Fitting a minibinder to a Coxiella GGDEF domain

How does a small protein hold on to a surface that is both oily and charged? Our target, a GGDEF domain-containing protein from Coxiella, offers hydrophobic strands and helices bordered by acidic and basic side chains. A binder must cover the first without stranding the second.

The target sequence: MSVFLLDLNNFKAVNDNYGHRAGDQLLKKTTHRITSSARKRDLFFRIEGDEFLYLAFHDDASSIKEAEQSLLKKLESILRELEPKTGHFSIGYQTGPIKDIKMLISKADEAMYIDKQRSKSIY

The starting binder, 82 residues long: MRRHRSRREERRRRRRLDTIVDIAEILEDPDLTPDEKDEKLFEKAKKAKELGVPLYGNVESIPSSKGEPRKKLLAFLKKNFQ

The predicted pose of the binder on its target:
């Protein structure tokens, strides 16, 4: 399986600048775009207001890396489409056995933090 | 940063993640029948509502028993998360 953690880095700023209704609409649009493109077996959750968890289940071990990277590119494309309103986003991900899902989430969380720091360095 | 959350927010986030983990493990358990999965998912959906975890659309697409456990689960999700 693959675990993707997503963070809408500037969600607070959207609320502060455009109001909570605008922030709620951004969350609904983000959720809709991701769920409408999700594979039938995949799961998508909101953990906190601006944090999301995407769980991908893979059937073929020989193509897991291709499936992981294809999903990463899809998620990045969706979040970039929304970026003028979200600001910048961060993604962390990890692939491994489902029996290790807690460790995969922990590794994805570390990766998301690193990605968040690199985005700040660029700007 | 991740450490801008309060202790209460961290505990809530952890409980939400644990519930999501439970849902994923139920769905992927090869030893559970579709009815057993739907019964266990109903219990986790009640916990998810208590914790304020929005369950987005994918749960409804899961293969089902079409029996009473599935009907209870879908009715609960419609009332509480849609």
């Amino acid at each position: 399986m693959s675990v993707f953690l997503l963070d809408l880095n500037n969600f607070k700023a959207v609320n502060d600048n455009y109001g909570h209704r605008a922030g709620d609409q951004l969350l609904k649009k983000t959720t809709h775009r991701i769920t409408s493109s999700a594979r039938k077996r995949d799961l998508f959750f909101r953990i906190e207001g601006d944090e999301f968890l995407y769980l991908a289940f893979h059937d073929d071990a020989s193509s897991i890396k291709e499936a992981e990277q294809s999903l990463l590119k899809k998620l990045e494309s969706i979040l970039r489409e929304l970026e003028p309103k979200t600001g910048h986003f961060s993604i962390g991900y990890q692939t491994g056995p489902i029996k290790d899902i807690k460790m995969l989430i922990s590794k994805a969380d570390e990766a998301m933090y690193i990605d968040k720091q690199r985005s700040k360095s660029i700007y | 940063m991740r450490r801008h959350r309060s202790r209460r927010e961290e505990r809530r986030r952890r409980r939400r993640l644990d519930t999501i983990v439970d849902i994923a493990e139920i769905l992927e358990d090869p030893d559970l029948t579709p009815d057993e999965k739907d019964e266990k998912l109903f219990e986790k959906a009640k916990k998810a509502k208590e914790l304020g975890v929005p369950l987005y659309g994918n749960v409804e697409s899961i293969p089902s028993s079409k029996g009473e456990p599935r009907k209870k689960l879908l009715a609960f999700l419609k009332k509480n998360f849609q």

Nothing here has been assayed: structures and outcomes alike are a model's predictions. Each candidate carries mutations in the binder and is compared with the parent, the best design so far.

We begin with P54S+L55Y+S61G, in a binder loop. P54 rests on the target's R46, L55 on its F45, and S61 hydrogen-bonds to its K40 backbone. Predicted engagement of the target intensifies, and this becomes the parent. S54 forms a backbone hydrogen bond with R46, Y55 covers both L43 and F45, and G61 only grazes K40. Serine has the backbone NH that proline lacks, which may help, but the three mutations cannot be separated.

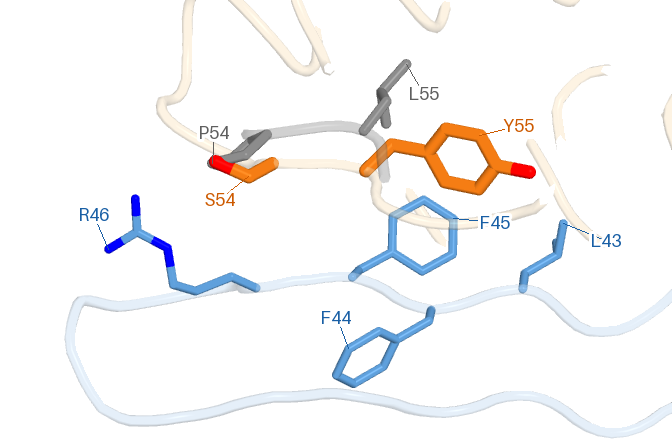
P54S+L55Y beside target L43, F44, F45 and R46, with old side chains gray, new ones orange and target residues blue. In every panel, a dashed line is a polar contact in that particular model; the discussion ignores those that don't recur across predictions.

Next is Y56Q. The tyrosine lies against target T31, F44, F45 and R46, hydrogen-bonding to R46 and, through its backbone, to T35 and F44. The modelled consequence for complex formation is a gain, so we keep it. Glutamine gives up the hydrogen bond to R46 but retains the rest and reaches target F52. A slimmer side chain perhaps settles in more comfortably.

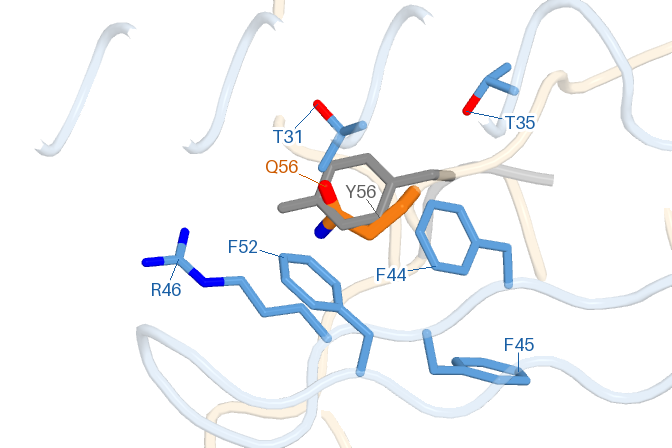
Y56Q among target T31, T35, F44, F45, R46 and F52.

Now consider E28R+A45F. E28, on the binder's first helix, pairs with target R41 and touches F57 and I98; A45, on the second helix, makes no lasting contact. The target is predicted to find this a much tighter partner, and both mutations go forward. R28 keeps the packing and pairs with target D59 instead, while the new phenylalanine only brushes the target's own F45. Binder G57 also gains a backbone bond to target F44. The interface may be seated better overall, though we cannot say which mutation is responsible.

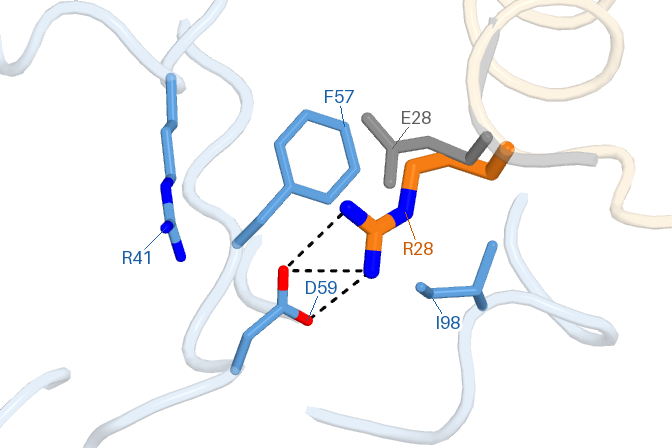
E28R with target R41, F57, D59 and I98.

In M1E+E25W, the old methionine skims target K120 and the old glutamate leans on I101. Predicted affinity probably stays level with the parent's, so the parent stands. E1 drifts free, while W25 spreads over target I98, I101 and K102 and hydrogen-bonds to the I98 backbone. Extra contact here apparently need not pay.

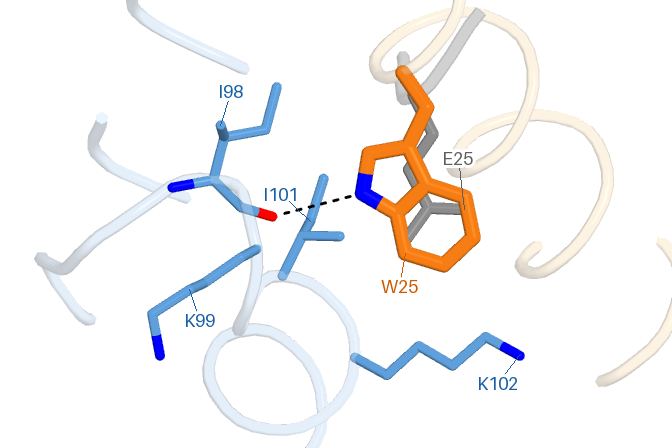
E25W beside target I98, K99, I101 and K102.

Take L17H+L27V+S54D. L17 sits on target I47 and I105, L27 on L43, and S54 bonds to the R46 backbone. Computed engagement wanes sharply. H17 loses I47 and V27 scarcely reaches L43, although D54 adds a salt bridge with R46. A polar ring on a hydrophobic patch is a plausible culprit, but it is not tested alone.

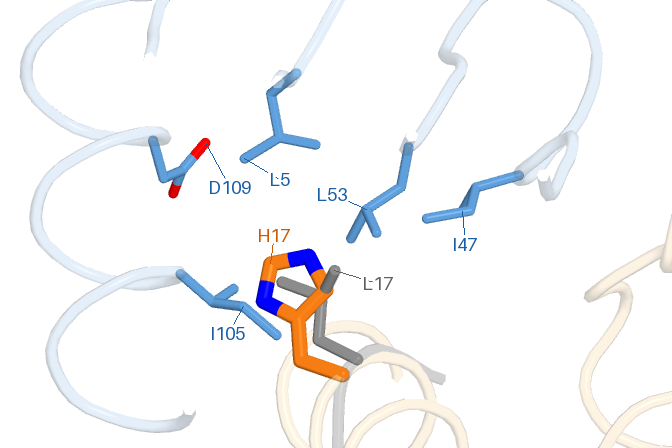
L17H near target L5, I47, L53, I105 and D109.

R5Q+V21A replaces an arginine paired with target E51 and a valine resting on I101 and K102. For complex formation, the model sees essentially no difference. Q5 lets go, A21 still touches both neighbors, and binder D22 picks up a salt bridge with K102. The E51 pairing seems dispensable, or else compensated.

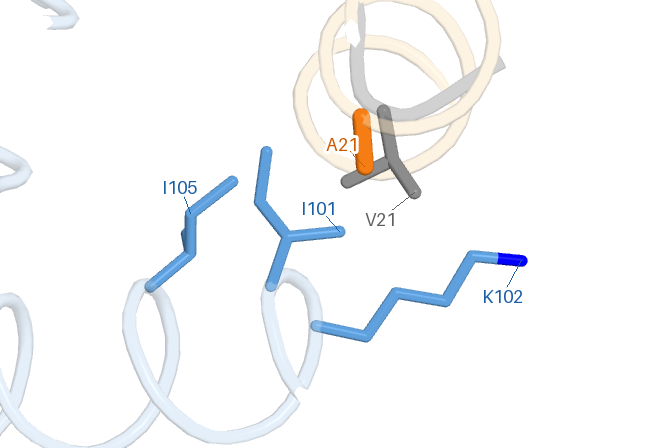
V21A facing target I101, K102 and I105.

R16W+I20M+V21Y changes the middle of the first helix. R16 packs against target I47 and hydrogen-bonds to its backbone, I20 sits on F45 and L53, and V21 on I101 and K102. The target is expected to find this a far looser partner. The new side chains touch the same residues, but W16 lacks the hydrogen bond, the binder shifts, and its S54 loses the backbone link to target R46. Added bulk may be displacing the helix.

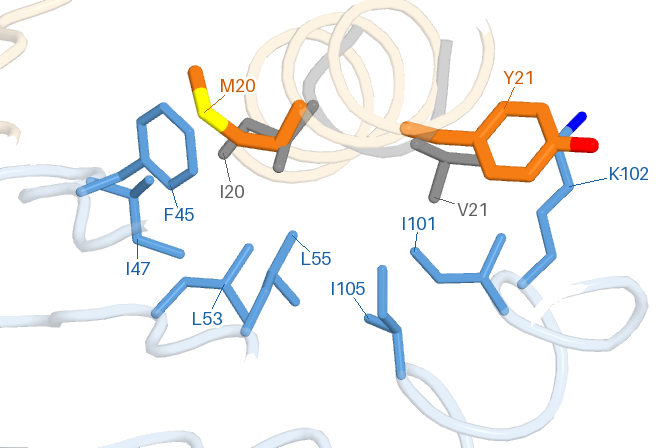
I20M+V21Y against target F45, I47, L53, L55, I101, K102 and I105.

With L27S+S54K+Q56H, we alter the leucine on target L43, the serine bonded to R46 and the glutamine between T31 and F44. Affinity is predicted to remain about level. S27 hardly meets the target, K54 adds packing against R46, and H56 loses target F45. The backbone bonds at 54 and 56 survive, which may explain the tolerance.

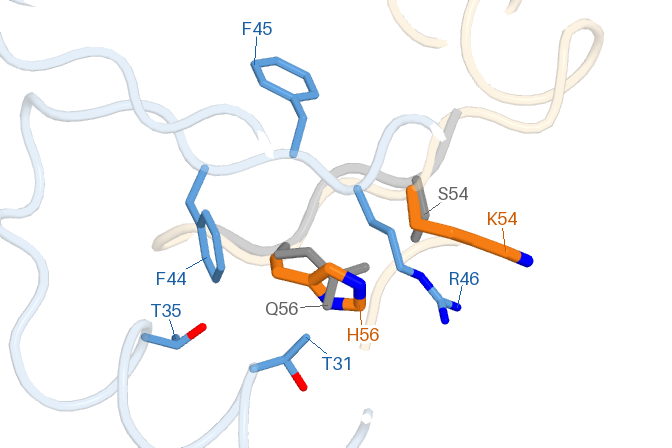
S54K+Q56H with target T31, T35, F44, F45 and R46.

Q56L changes only that glutamine, which touches target T31, F44, F45 and R46. Modelled engagement persists more or less unchanged. Leucine keeps these contacts and the backbone bonds, and adds target F52. So the glutamine's amide probably matters less than the space it fills.

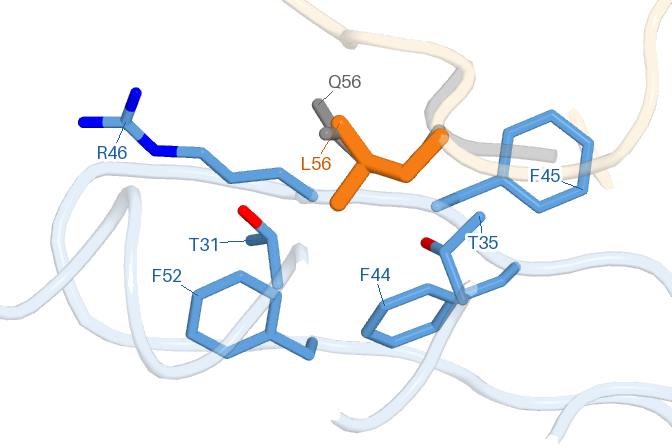
Q56L among target T31, T35, F44, F45, R46 and F52.

Then comes R2M+D18Q+I20W. R2 lies on target Y113, D18 grazes K102, and I20 covers F45 and L53. The predicted result is a large loss in complex formation. The model cannot place this binder reliably, so we have no contacts to read. Tryptophan could be too large for position 20, but that is conjecture.

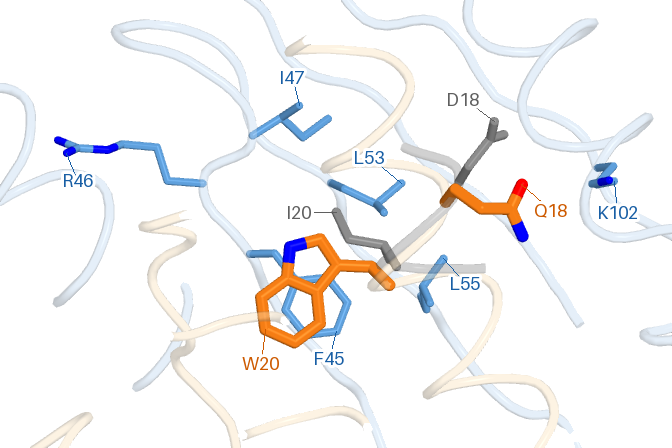
D18Q+I20W with target F45, R46, I47, L53, L55 and K102.

R2Q revisits the arginine on target Y113 by itself. The target should, by computation, find this an essentially unchanged partner. Glutamine hydrogen-bonds to the tyrosine instead of packing against it, suggesting that no positive charge is needed here.

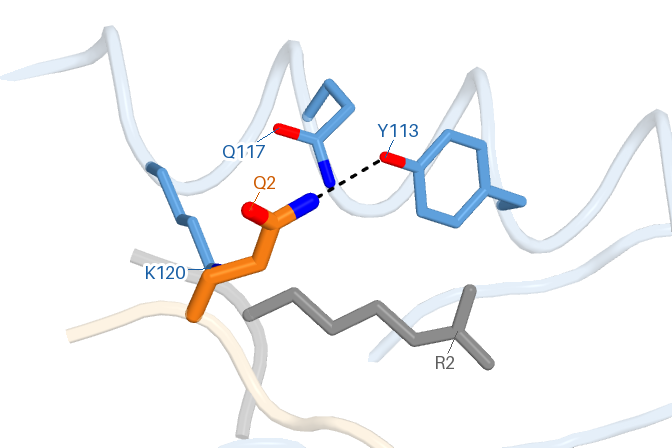
R2Q near target Y113, Q117 and K120.

R16L singles out the arginine that lies along target I47 and bonds to its backbone. Computed affinity probably sinks below the parent's. Leucine loses both interactions and touches target E48 instead. Like tryptophan earlier, it fails to supply that hydrogen bond, which likely helps anchor the helix.

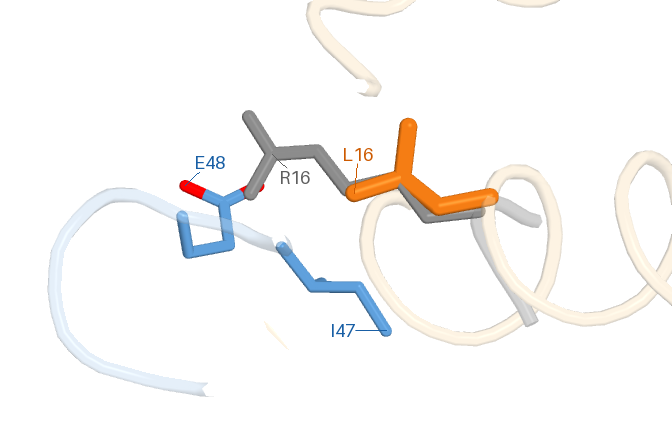
R16L beside target I47 and E48.

In R5H+V21H+V53Y, the outgoing residues are the arginine paired with target E51, the valine on I101 and K102, and a loop valine on F45. Predicted engagement falls steeply. No trustworthy arrangement of the complex emerges, so contacts cannot explain it. Since position 5 accepted glutamine, crowding at 21 or 53 is a reasonable suspicion.

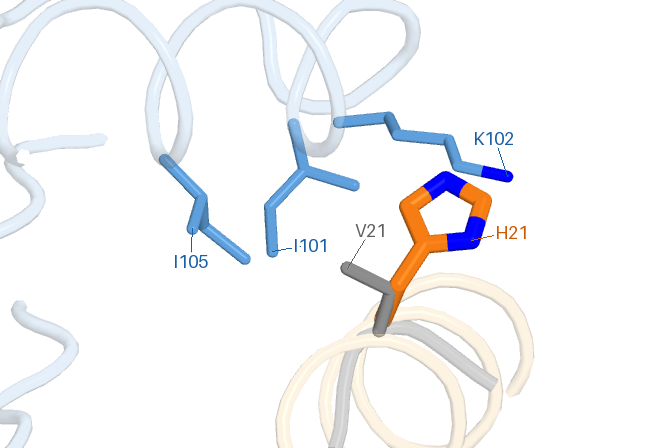
V21H facing target I101, K102 and I105.

R28K swaps the arginine that rests on target F57 and I98 and pairs with D59. The calculation shows little difference in complex formation. Lysine keeps the packing without the salt bridge, so that bridge alone is unlikely to explain the earlier gain from E28R+A45F.

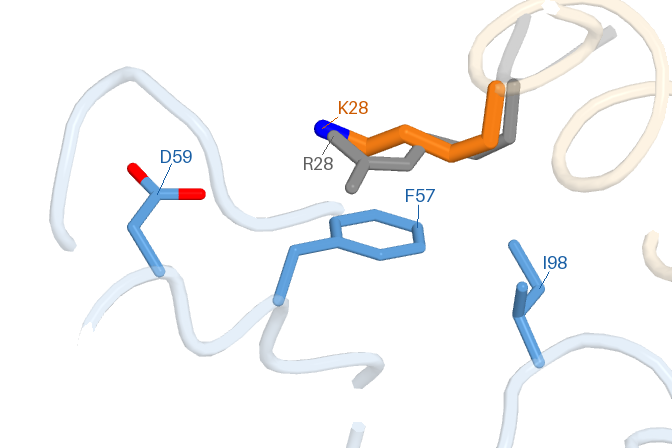
R28K with target F57, D59 and I98.

L27F enlarges the leucine on target L43. The target is predicted to hold this partner about as tightly as the parent. The ring extends to target R41 and F57 as well. Together with the serine variant, this suggests a forgiving position.

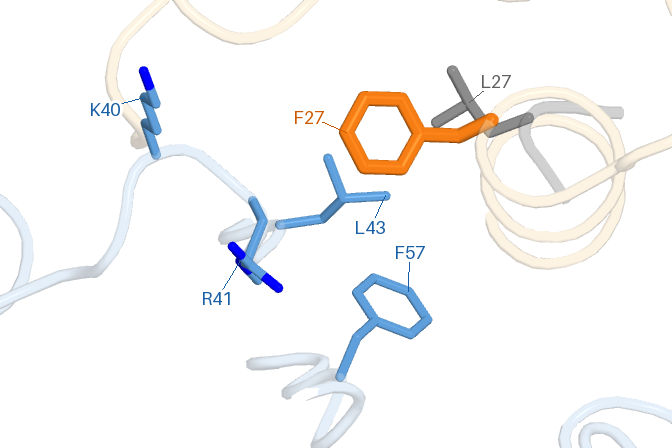
L27F beside target K40, R41, L43 and F57.

I20F makes a similar change to the isoleucine on target F45 and L53. Predicted affinity drops far below the parent's. Phenylalanine keeps both contacts and adds target I47, so lost contact is no explanation. Candidates with methionine or tryptophan here, among other mutations, also fared badly; the site probably prefers isoleucine's compact, branched shape.

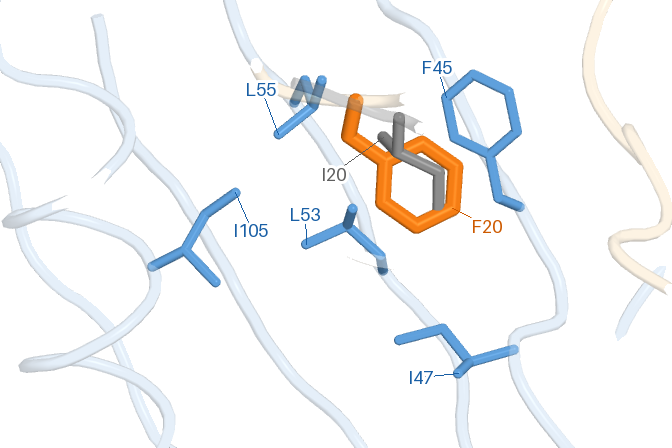
I20F against target F45, I47, L53, L55 and I105.

Q56S shortens the glutamine lying across target T31, F44, F45 and R46. Modelled engagement wanes. Serine retains only the backbone bond to F44, and the binder's neighboring Y55 and G57 lose their hold on that residue. Glutamine, leucine and histidine presumably have enough bulk to seat the loop, where serine has too little.

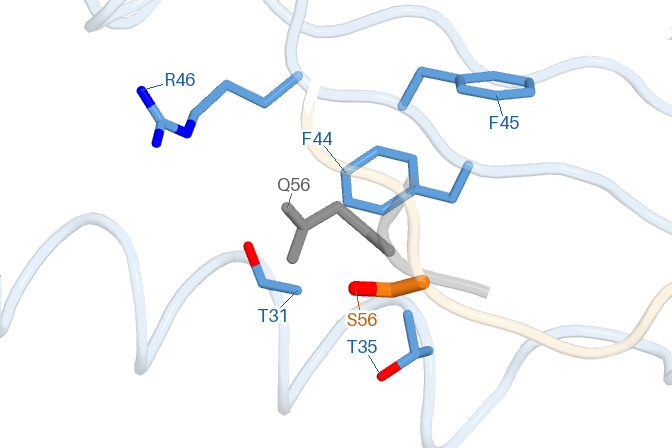
Q56S with target T31, T35, F44, F45 and R46.

The best design is therefore the parent carrying P54S+L55Y+S61G, Y56Q and E28R+A45F. Its interface is modelled with confidence, and it is predicted to bind far better than the starting design.

Its sequence: MRRHRSRREERRRRRRLDTIVDIAEILRDPDLTPDEKDEKLFEKFKKAKELGVSYQGNVEGIPSSKGEPRKKLLAFLKKNFQ

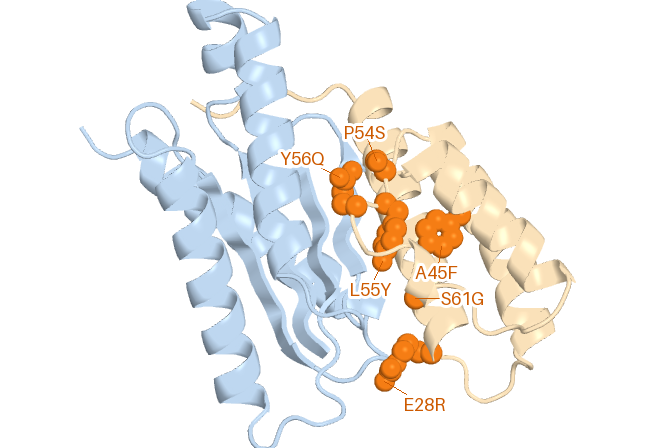
The whole final complex, with the target pale blue, the binder pale orange and side chains that differ from the start as orange spheres.

So what does this target want? The predictions favor a binder helix and loop that meet over the target's strand from L43 to I47. On the helix, they favor isoleucine at 20 against target F45 and L53, and arginine at 16 to reach the I47 backbone. Less certainly, they favor leucine at 17, a small side chain at 21, and a long basic one at 28 over target F57 and I98.

In the loop, they favor backbone hydrogen bonds from binder 54, 56 and 57 to target R46 and F44, with a non-proline residue at 54, tyrosine at 55 and a medium-sized side chain, polar or not, at 56. Binder positions 2, 5, 25 and 27 appear to leave some freedom.

They argue against an aromatic ring at 20, losing the hydrogen bond at 16, trimming 56 to serine and, tentatively, rings at 21 or histidine at 17. On this surface, the predictions reward fit more than added contact.